# Nanobody variants against a plasmid stabilization protein

A phenylalanine stands among the acidic and hydrophobic residues of a mostly helical site on the target, a plasmid stabilization protein from Alphaproteobacteria. All structures and binding outcomes here are computer predictions, not measurements.

Target: MPSVRYTRRARNDVDEIIEYIAHDNPSAAETFFHRLVGKFYDLAQSPLMGREHTEFGAEVRLLPFGNYIIFYRPETSGVIIVRVLHGARHLPAAFNSEG

Starting nanobody: QVQLVESGGGVVQAGGSLRLSCAASGSDFRRIISAWYRQAPGNVRRLVAAIGTVRGRTNYEDSVRGRFTISRDNAENTVSLQMNSLKPEDTAIYYCNVKQYDLGPPSFGSSWGQGTQVTVSS

Here is the predicted structure of the unmutated complex.
Amino acid sequence: MPSVRYTRRARNDVDEIIEYIAHDNPSAAETFFHRLVGKFYDLAQSPLMGREHTEFGAEVRLLPFGNYIIFYRPETSGVIIVRVLHGARHLPAAFNSEG
Amino acid sequence: QVQLVESGGGVVQAGGSLRLSCAASGSDFRRIISAWYRQAPGNVRRLVAAIGTVRGRTNYEDSVRGRFTISRDNAENTVSLQMNSLKPEDTAIYYCNVKQYDLGPPSFGSSWGQGTQVTVSS
Repeated sequence: MPSVRYTRRARNDVDEIIEYIAHDNPSAAETFFHRLVGKFYDLAQSPLMGREHTEFGAEVRLLPFGNYIIFYRPETSGVIIVRVLHGARHLPAAFNSEG
Repeated sequence: QVQLVESGGGVVQAGGSLRLSCAASGSDFRRIISAWYRQAPGNVRRLVAAIGTVRGRTNYEDSVRGRFTISRDNAENTVSLQMNSLKPEDTAIYYCNVKQYDLGPPSFGSSWGQGTQVTVSS
């Protein structure tokens, strides 16, 4: 089965987003969580779906997801999620910041 | 399974204060979104206050803003609601809610306390 792995920074990114949404609407956080994770598993099944952007690192690909950008790398049996960042941010600076 | 035990409810005169507490057993609070809801007779259960784990962001129903304070204590695995300047319209059953999630395998769960009665007499 395709696998989804996460960097520490990616886990922190997801936690911050979920908390941000839950601040206003806890039920919306659950809905968003399932949609986001569902997309991660879609990527694991089709790892070349996102566009390659090697300026963020070797084999790094980007996929838009709502107001967010999923940064990931293909792996032998799935993907590793590298970052999940809001698309309005200055992505090079945000990508390199601590999680 | 997260087990929640609520305490601190009771009867108090208008203008008084109560502190509700909710103890969560066996939880990693770093991935927990905690909230207090209330339900008055004949009404739906409504969000009163919520607090996140990562940045500790809080949210309050407009009618309690400035009077109620939600807080959490990771060492004690508790979330509390300090209720000041209580009014008769605050009378309700108050419920603790904890949402927790995990990315591998993915899950998103929700647990509710049994409810604790708060009665504010005029």

Numbering is sequential along each chain, not an antibody scheme. Positions always refer to the binder, and names such as F33 refer to the target unless marked otherwise. Initially, CDR2 lies along the helix from D15 to H23, while CDR3 covers F33 and its surroundings. Each variant is built on, and compared with, the best design so far.

(1) V to R at position 54 with Y to W at position 101 is predicted to be advantageous. The CDR2 arginine keeps its backbone hydrogen bond to E19 and adds a salt bridge with E16. The CDR3 tryptophan retains the hydrogen bond to D15 and packing against I18 and F33, and also reaches E19. Either may help, and both are carried forward.

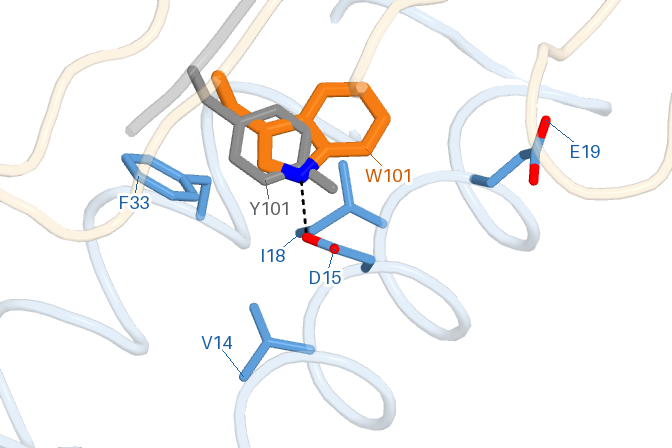
Y to W at position 101 near D15, I18, E19 and F33, with the old side chain gray, the new one orange and target residues blue. Here and below, any dashes link polar atoms that lie close in one sampled model; a bond that most other predictions lack is treated as absent in the text.

(2) W to Y at position 101, D to E at position 102 and P to Y at position 106 are together predicted to be damaging. Position 101 exchanges E19 for V14. Position 106 gains hydrogen bonds to Y6 and Y41 but leaves F33, which position 102 still only grazes. The new bonds may not repay the lost packing.

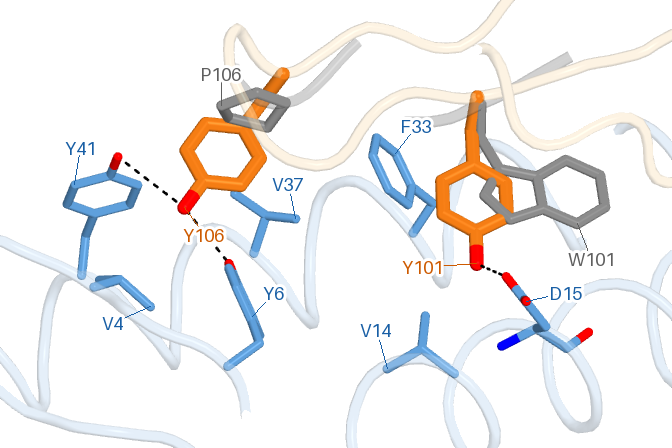
W to Y at position 101 and P to Y at position 106, with Y6, D15, F33 and Y41.

(3) For I to R at position 32 with K to H at position 99, the prediction is severe damage. The isoleucine only brushed E19, and the lysine rested against P26. The variant cannot be placed reliably on the target, so contacts offer no explanation.

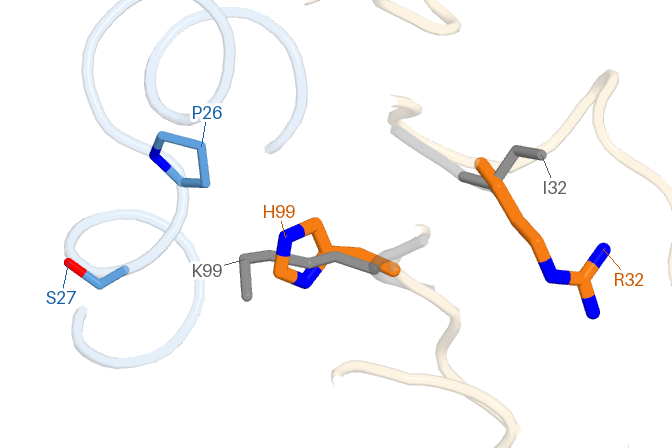
K to H at position 99 and I to R at position 32, overlaid on the earlier design's pose, with P26 and S27.

(4) T to K at position 58 plus W to D at position 101 is predicted to be highly damaging. No dependable binding arrangement emerges. The threonine's backbone bonded to H23, and the tryptophan covered I18 and F33. Aspartate plausibly leaves that hydrophobic patch bare while repelling D15 and E19.

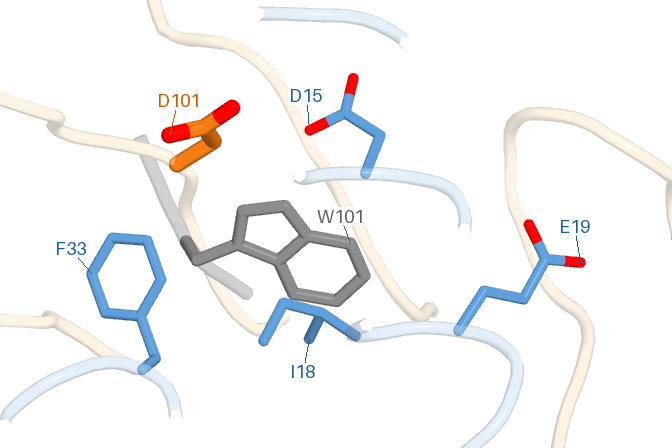
W to D at position 101, with D15, I18, E19 and F33.

(5) Changing G to P at position 52 and N to S at position 59 is predicted to be damaging. Proline makes fuller contact with E19, but the shorter serine loses the hydrogen bond to the H23 backbone. That loss, or proline's constraint on CDR2, may be responsible.

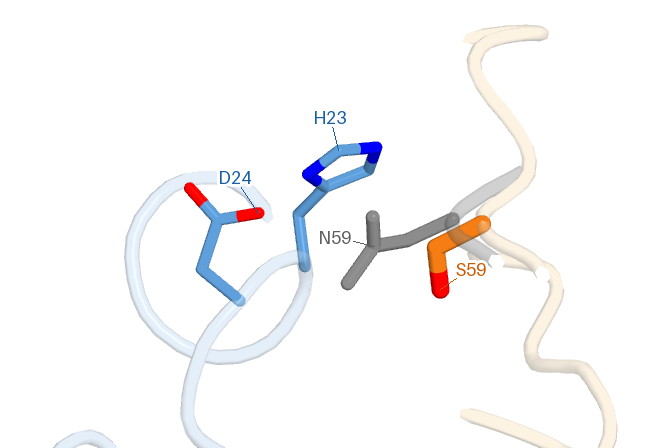
N to S at position 59, with H23 and D24.

(6) R to H at position 31 with D to S at position 102 is predicted to do substantial damage. The CDR1 arginine lay against D15, whereas histidine makes no lasting contact. Position 102 stays marginal. Binder L103 loses R11 and V14, and binder N59 loses its H23 bond, suggesting a wider shift that new contacts with N12 and I18 do not offset.

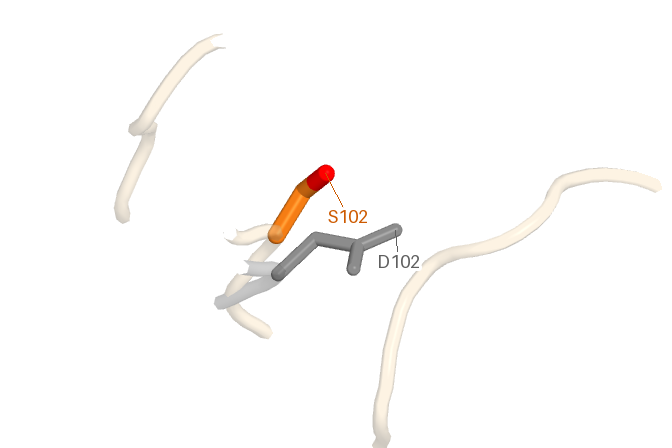
D to S at position 102, with no target residue close enough to draw.

(7) Together, R to V at position 55 and D to Q at position 102 are predicted to be damaging. Valine contacts E19 instead of E16, and the E16 salt bridges from both positions 54 and 55 disappear. Glutamine remains peripheral. Weaker charge pairing may contribute, as may lost contacts with V14 and the H23 backbone.

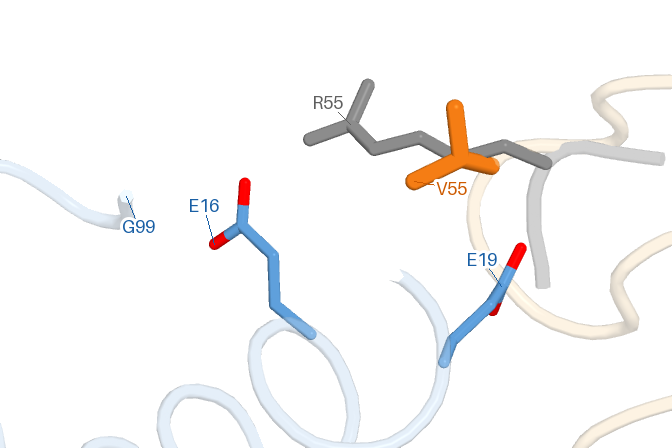
R to V at position 55, with E16 and E19.

(8) R to I at position 54, L to K at position 103 and F to T at position 108 are jointly predicted to be very damaging. The complex cannot be modelled with confidence. The arginine paired with E16, while the leucine and phenylalanine both packed against F33. Removing two hydrophobic groups there is a plausible cause.

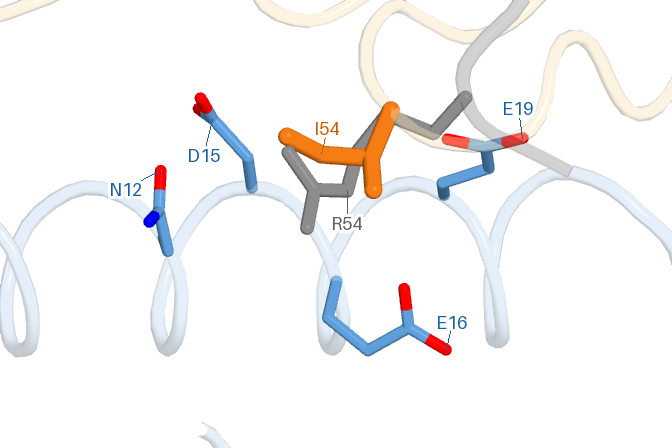
R to I at position 54, with D15, E16 and E19.

(9) A to N at position 50, R to L at position 57 and G to D at position 104 are predicted to be advantageous together. Asparagine adds a hydrogen bond to the H23 backbone, and aspartate forms a salt bridge with R11. These gains may outweigh leucine's withdrawal from Y20 and H23 and the loss of the E16 salt bridge at position 54. All three are kept.

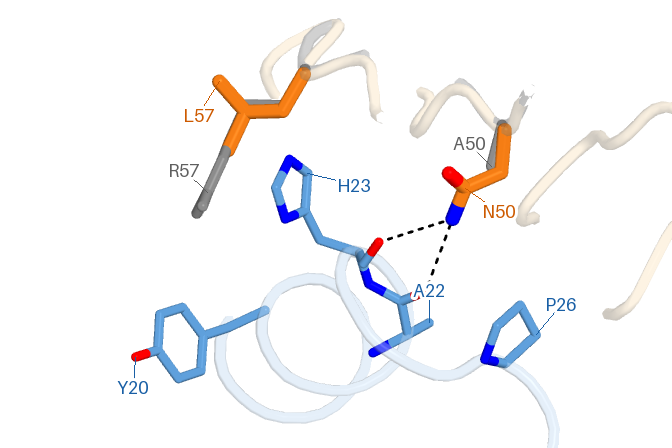
R to L at position 57 and A to N at position 50, with Y20, A22 and H23.

(10) With N to Y at position 50, R to T at position 54 and K to L at position 99, the predicted effect is damaging. Tyrosine packs against E19 and H23, but the H23 hydrogen bonds from positions 50, 58 and 59 vanish. Threonine disengages, while leucine still meets P26. A loosened CDR2 is the likely cost.

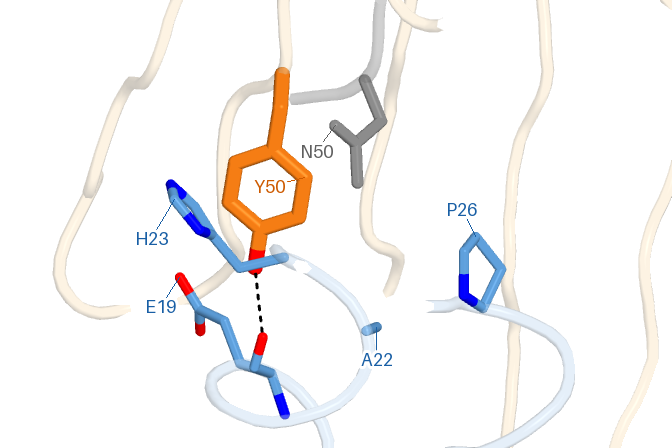
N to Y at position 50, with E19, A22 and H23.

(11) I to V at position 32 with R to I at position 54 is predicted to be advantageous. Valine gives up only a marginal contact. Isoleucine keeps the backbone bond to E19 and packs against D15, E16 and E19, while binder R55 and L57 gain packing. Shape may thus matter more than charge at position 54. Both mutations are retained.

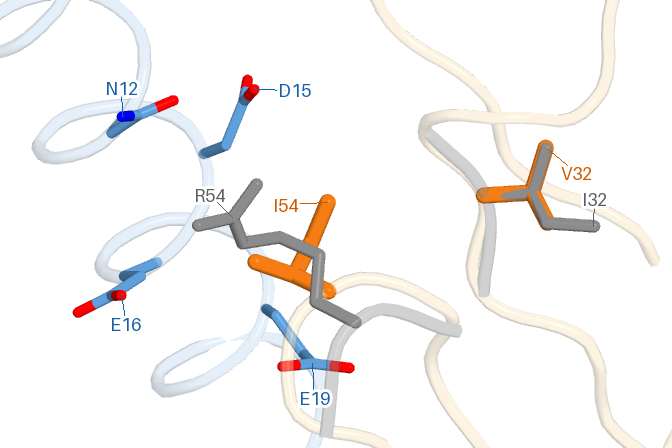
R to I at position 54 and I to V at position 32, with D15, E16 and E19.

(12) The combination of I to A at position 54, L to R at position 57 and K to R at position 99 is predicted to be damaging. Alanine keeps the backbone bond but none of the packing, position 57 loses E19, and position 99 still touches P26. Reduced coverage of the acidic helix may explain this.

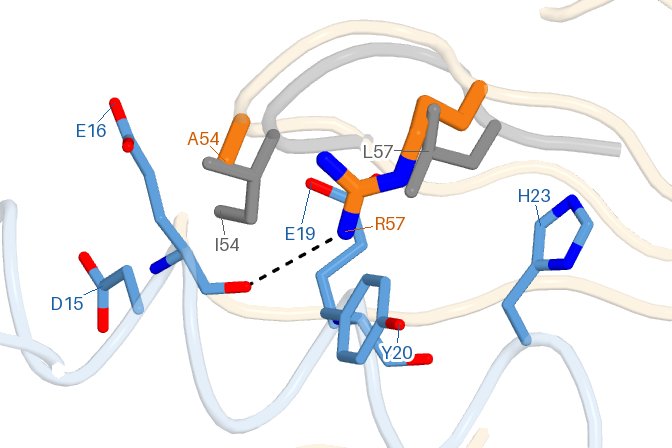
I to A at position 54 and L to R at position 57, with D15, E16, E19 and H23.

(13) L to I at position 57 and L to V at position 103 are predicted to be tolerated. Position 57 trades E19 packing for a backbone bond to H23. Valine loses R11 and F33 but bonds to Y6 through its backbone. The exchanges appear to balance, and neither mutation is adopted.

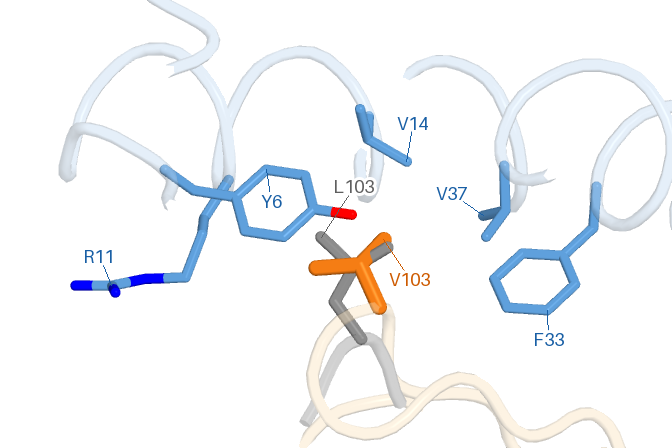
L to V at position 103, with Y6, R11, V14 and F33.

(14) For I to T at position 54, T to Q at position 58 and W to F at position 101, severe damage is predicted. Threonine exchanges E19 packing for a hydrogen bond, and glutamine loses the backbone bond to H23. Phenylalanine still covers I18 and F33 but has no donor for D15, which may be an important loss.

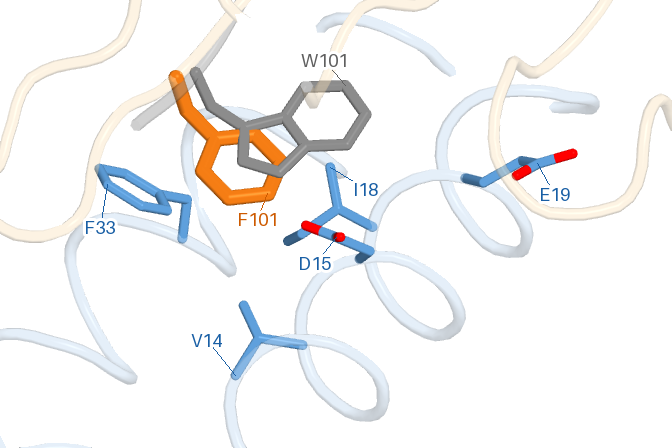
W to F at position 101, with D15, I18 and F33.

(15) R to S at position 55, L to M at position 57 and D to I at position 104 are predicted to be tolerated as a set. Serine leaves E16 and adds a hydrogen bond to E19, methionine's backbone bonds to H23, and isoleucine replaces the R11 salt bridge with Y6 packing. That bridge therefore seems replaceable. The best design so far stands.

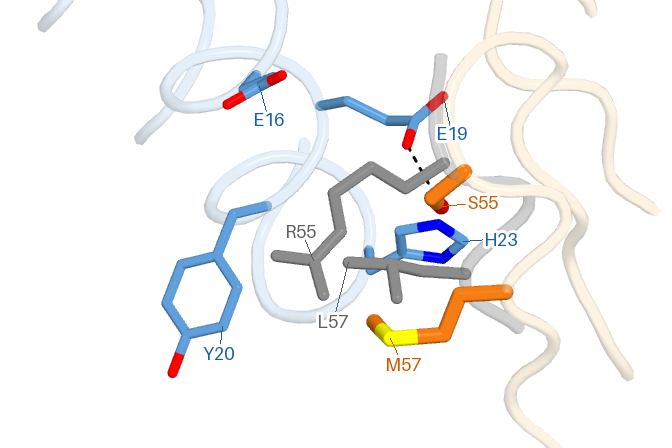
L to M at position 57 and R to S at position 55, with E16, E19 and H23.

(16) I to K at position 33 with G to Y at position 52 is predicted to be highly damaging. Lysine abandons E19 and A22, and tyrosine now lies against both, as well as H23. Binder G56 loses its backbone bond to E19. The bulky ring may crowd the loops out of place.

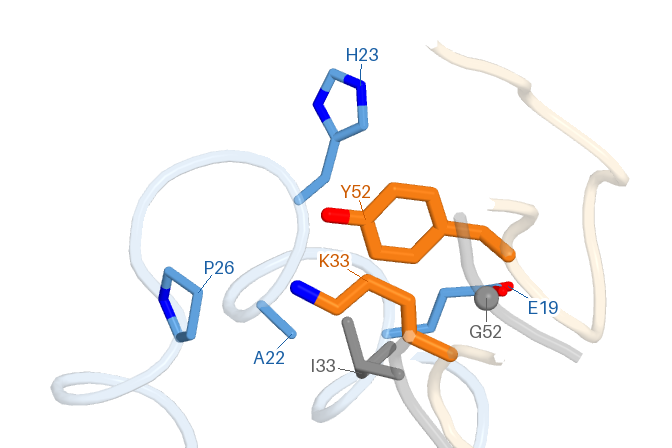
G to Y at position 52 and I to K at position 33, with E19, A22 and H23.

(17) Replacing I with D at position 33 and T with I at position 58 is predicted to be damaging. Aspartate keeps A22 but loses E19, whose charge may repel it. Position 58 loses its backbone bond to H23.

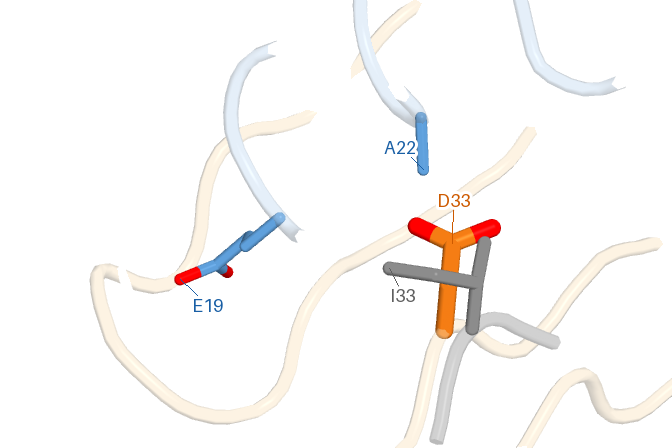
I to D at position 33, with E19 and A22.

(18) I to H at position 54 plus R to K at position 55 is predicted to be damaging. Lysine reproduces the arginine's contacts, but histidine no longer packs against D15 or E19, and binder T53 loses its backbone bond to E19. Poorer fit at position 54 seems the likelier cause.

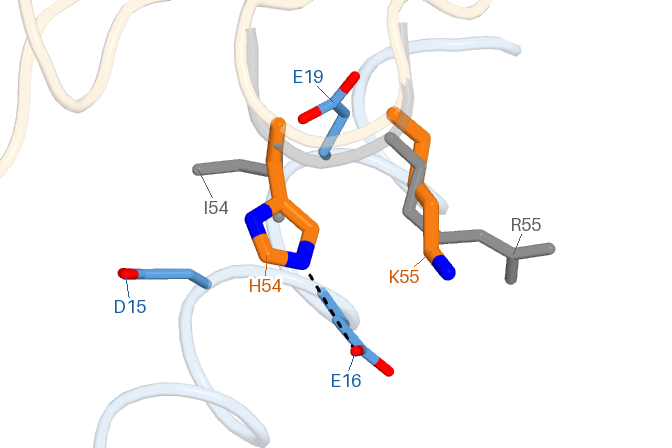
I to H at position 54 and R to K at position 55, with D15, E16 and E19.

(19) G to A at position 56, T to L at position 58 and L to M at position 103 are predicted to be tolerated. Alanine preserves the backbone bond to E19, and methionine keeps Y6, R11 and V14 while losing F33. Position 58 loses its H23 bond, suggesting that this bond is dispensable. None is carried forward.

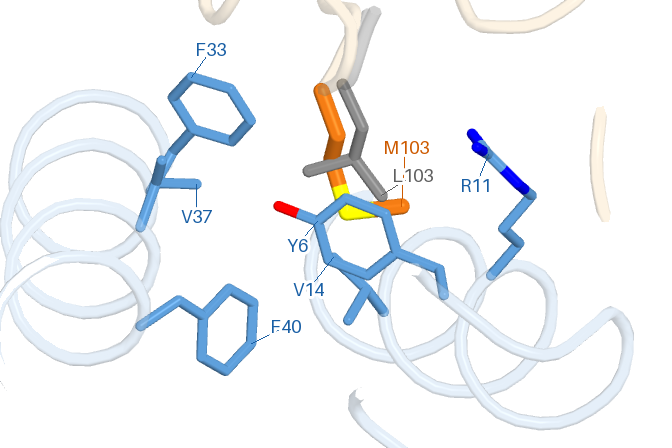
L to M at position 103, with Y6, R11, V14 and F33.

The best design overall is variant 11, with a confidently modelled interface and a large predicted advantage over the start. It carries binder V32, N50, I54, L57, W101 and D104.

Final nanobody: QVQLVESGGGVVQAGGSLRLSCAASGSDFRRVISAWYRQAPGNVRRLVANIGTIRGLTNYEDSVRGRFTISRDNAENTVSLQMNSLKPEDTAIYYCNVKQWDLDPPSFGSSWGQGTQVTVSS

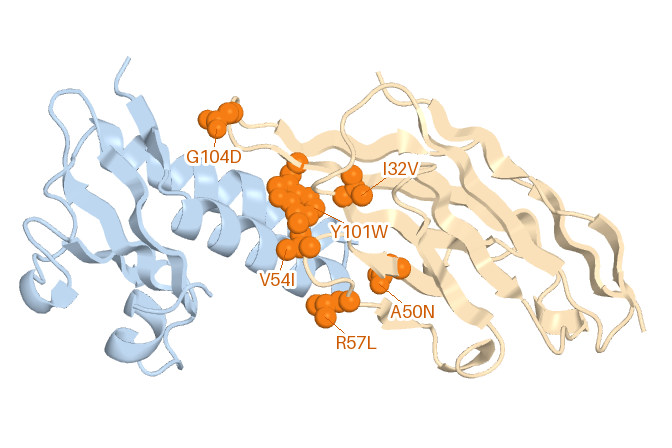
The final complex, with the target pale blue, the binder pale orange and side chains that differ from the start as orange spheres.

Because mutations came in groups, individual preferences remain inferences. In CDR3, the predictions favor tryptophan at position 101, which covers I18 and F33 while donating a hydrogen bond to D15. Hydrophobic residues at positions 103, 106 and 108 surround it, and aspartate at position 104 is an optional partner for R11.

Along the acidic helix, the predictions favor isoleucine at positions 33 and 54, arginine at position 31, and a CDR2 backbone that bonds to E19. Asparagines at positions 50 and 59 suit the target backbone at A22 and H23, while position 57 accepts several aliphatic side chains. They disfavor charge at position 33, replacing glycine at position 52, alanine, threonine or histidine at position 54, and stripping hydrophobic cover from F33.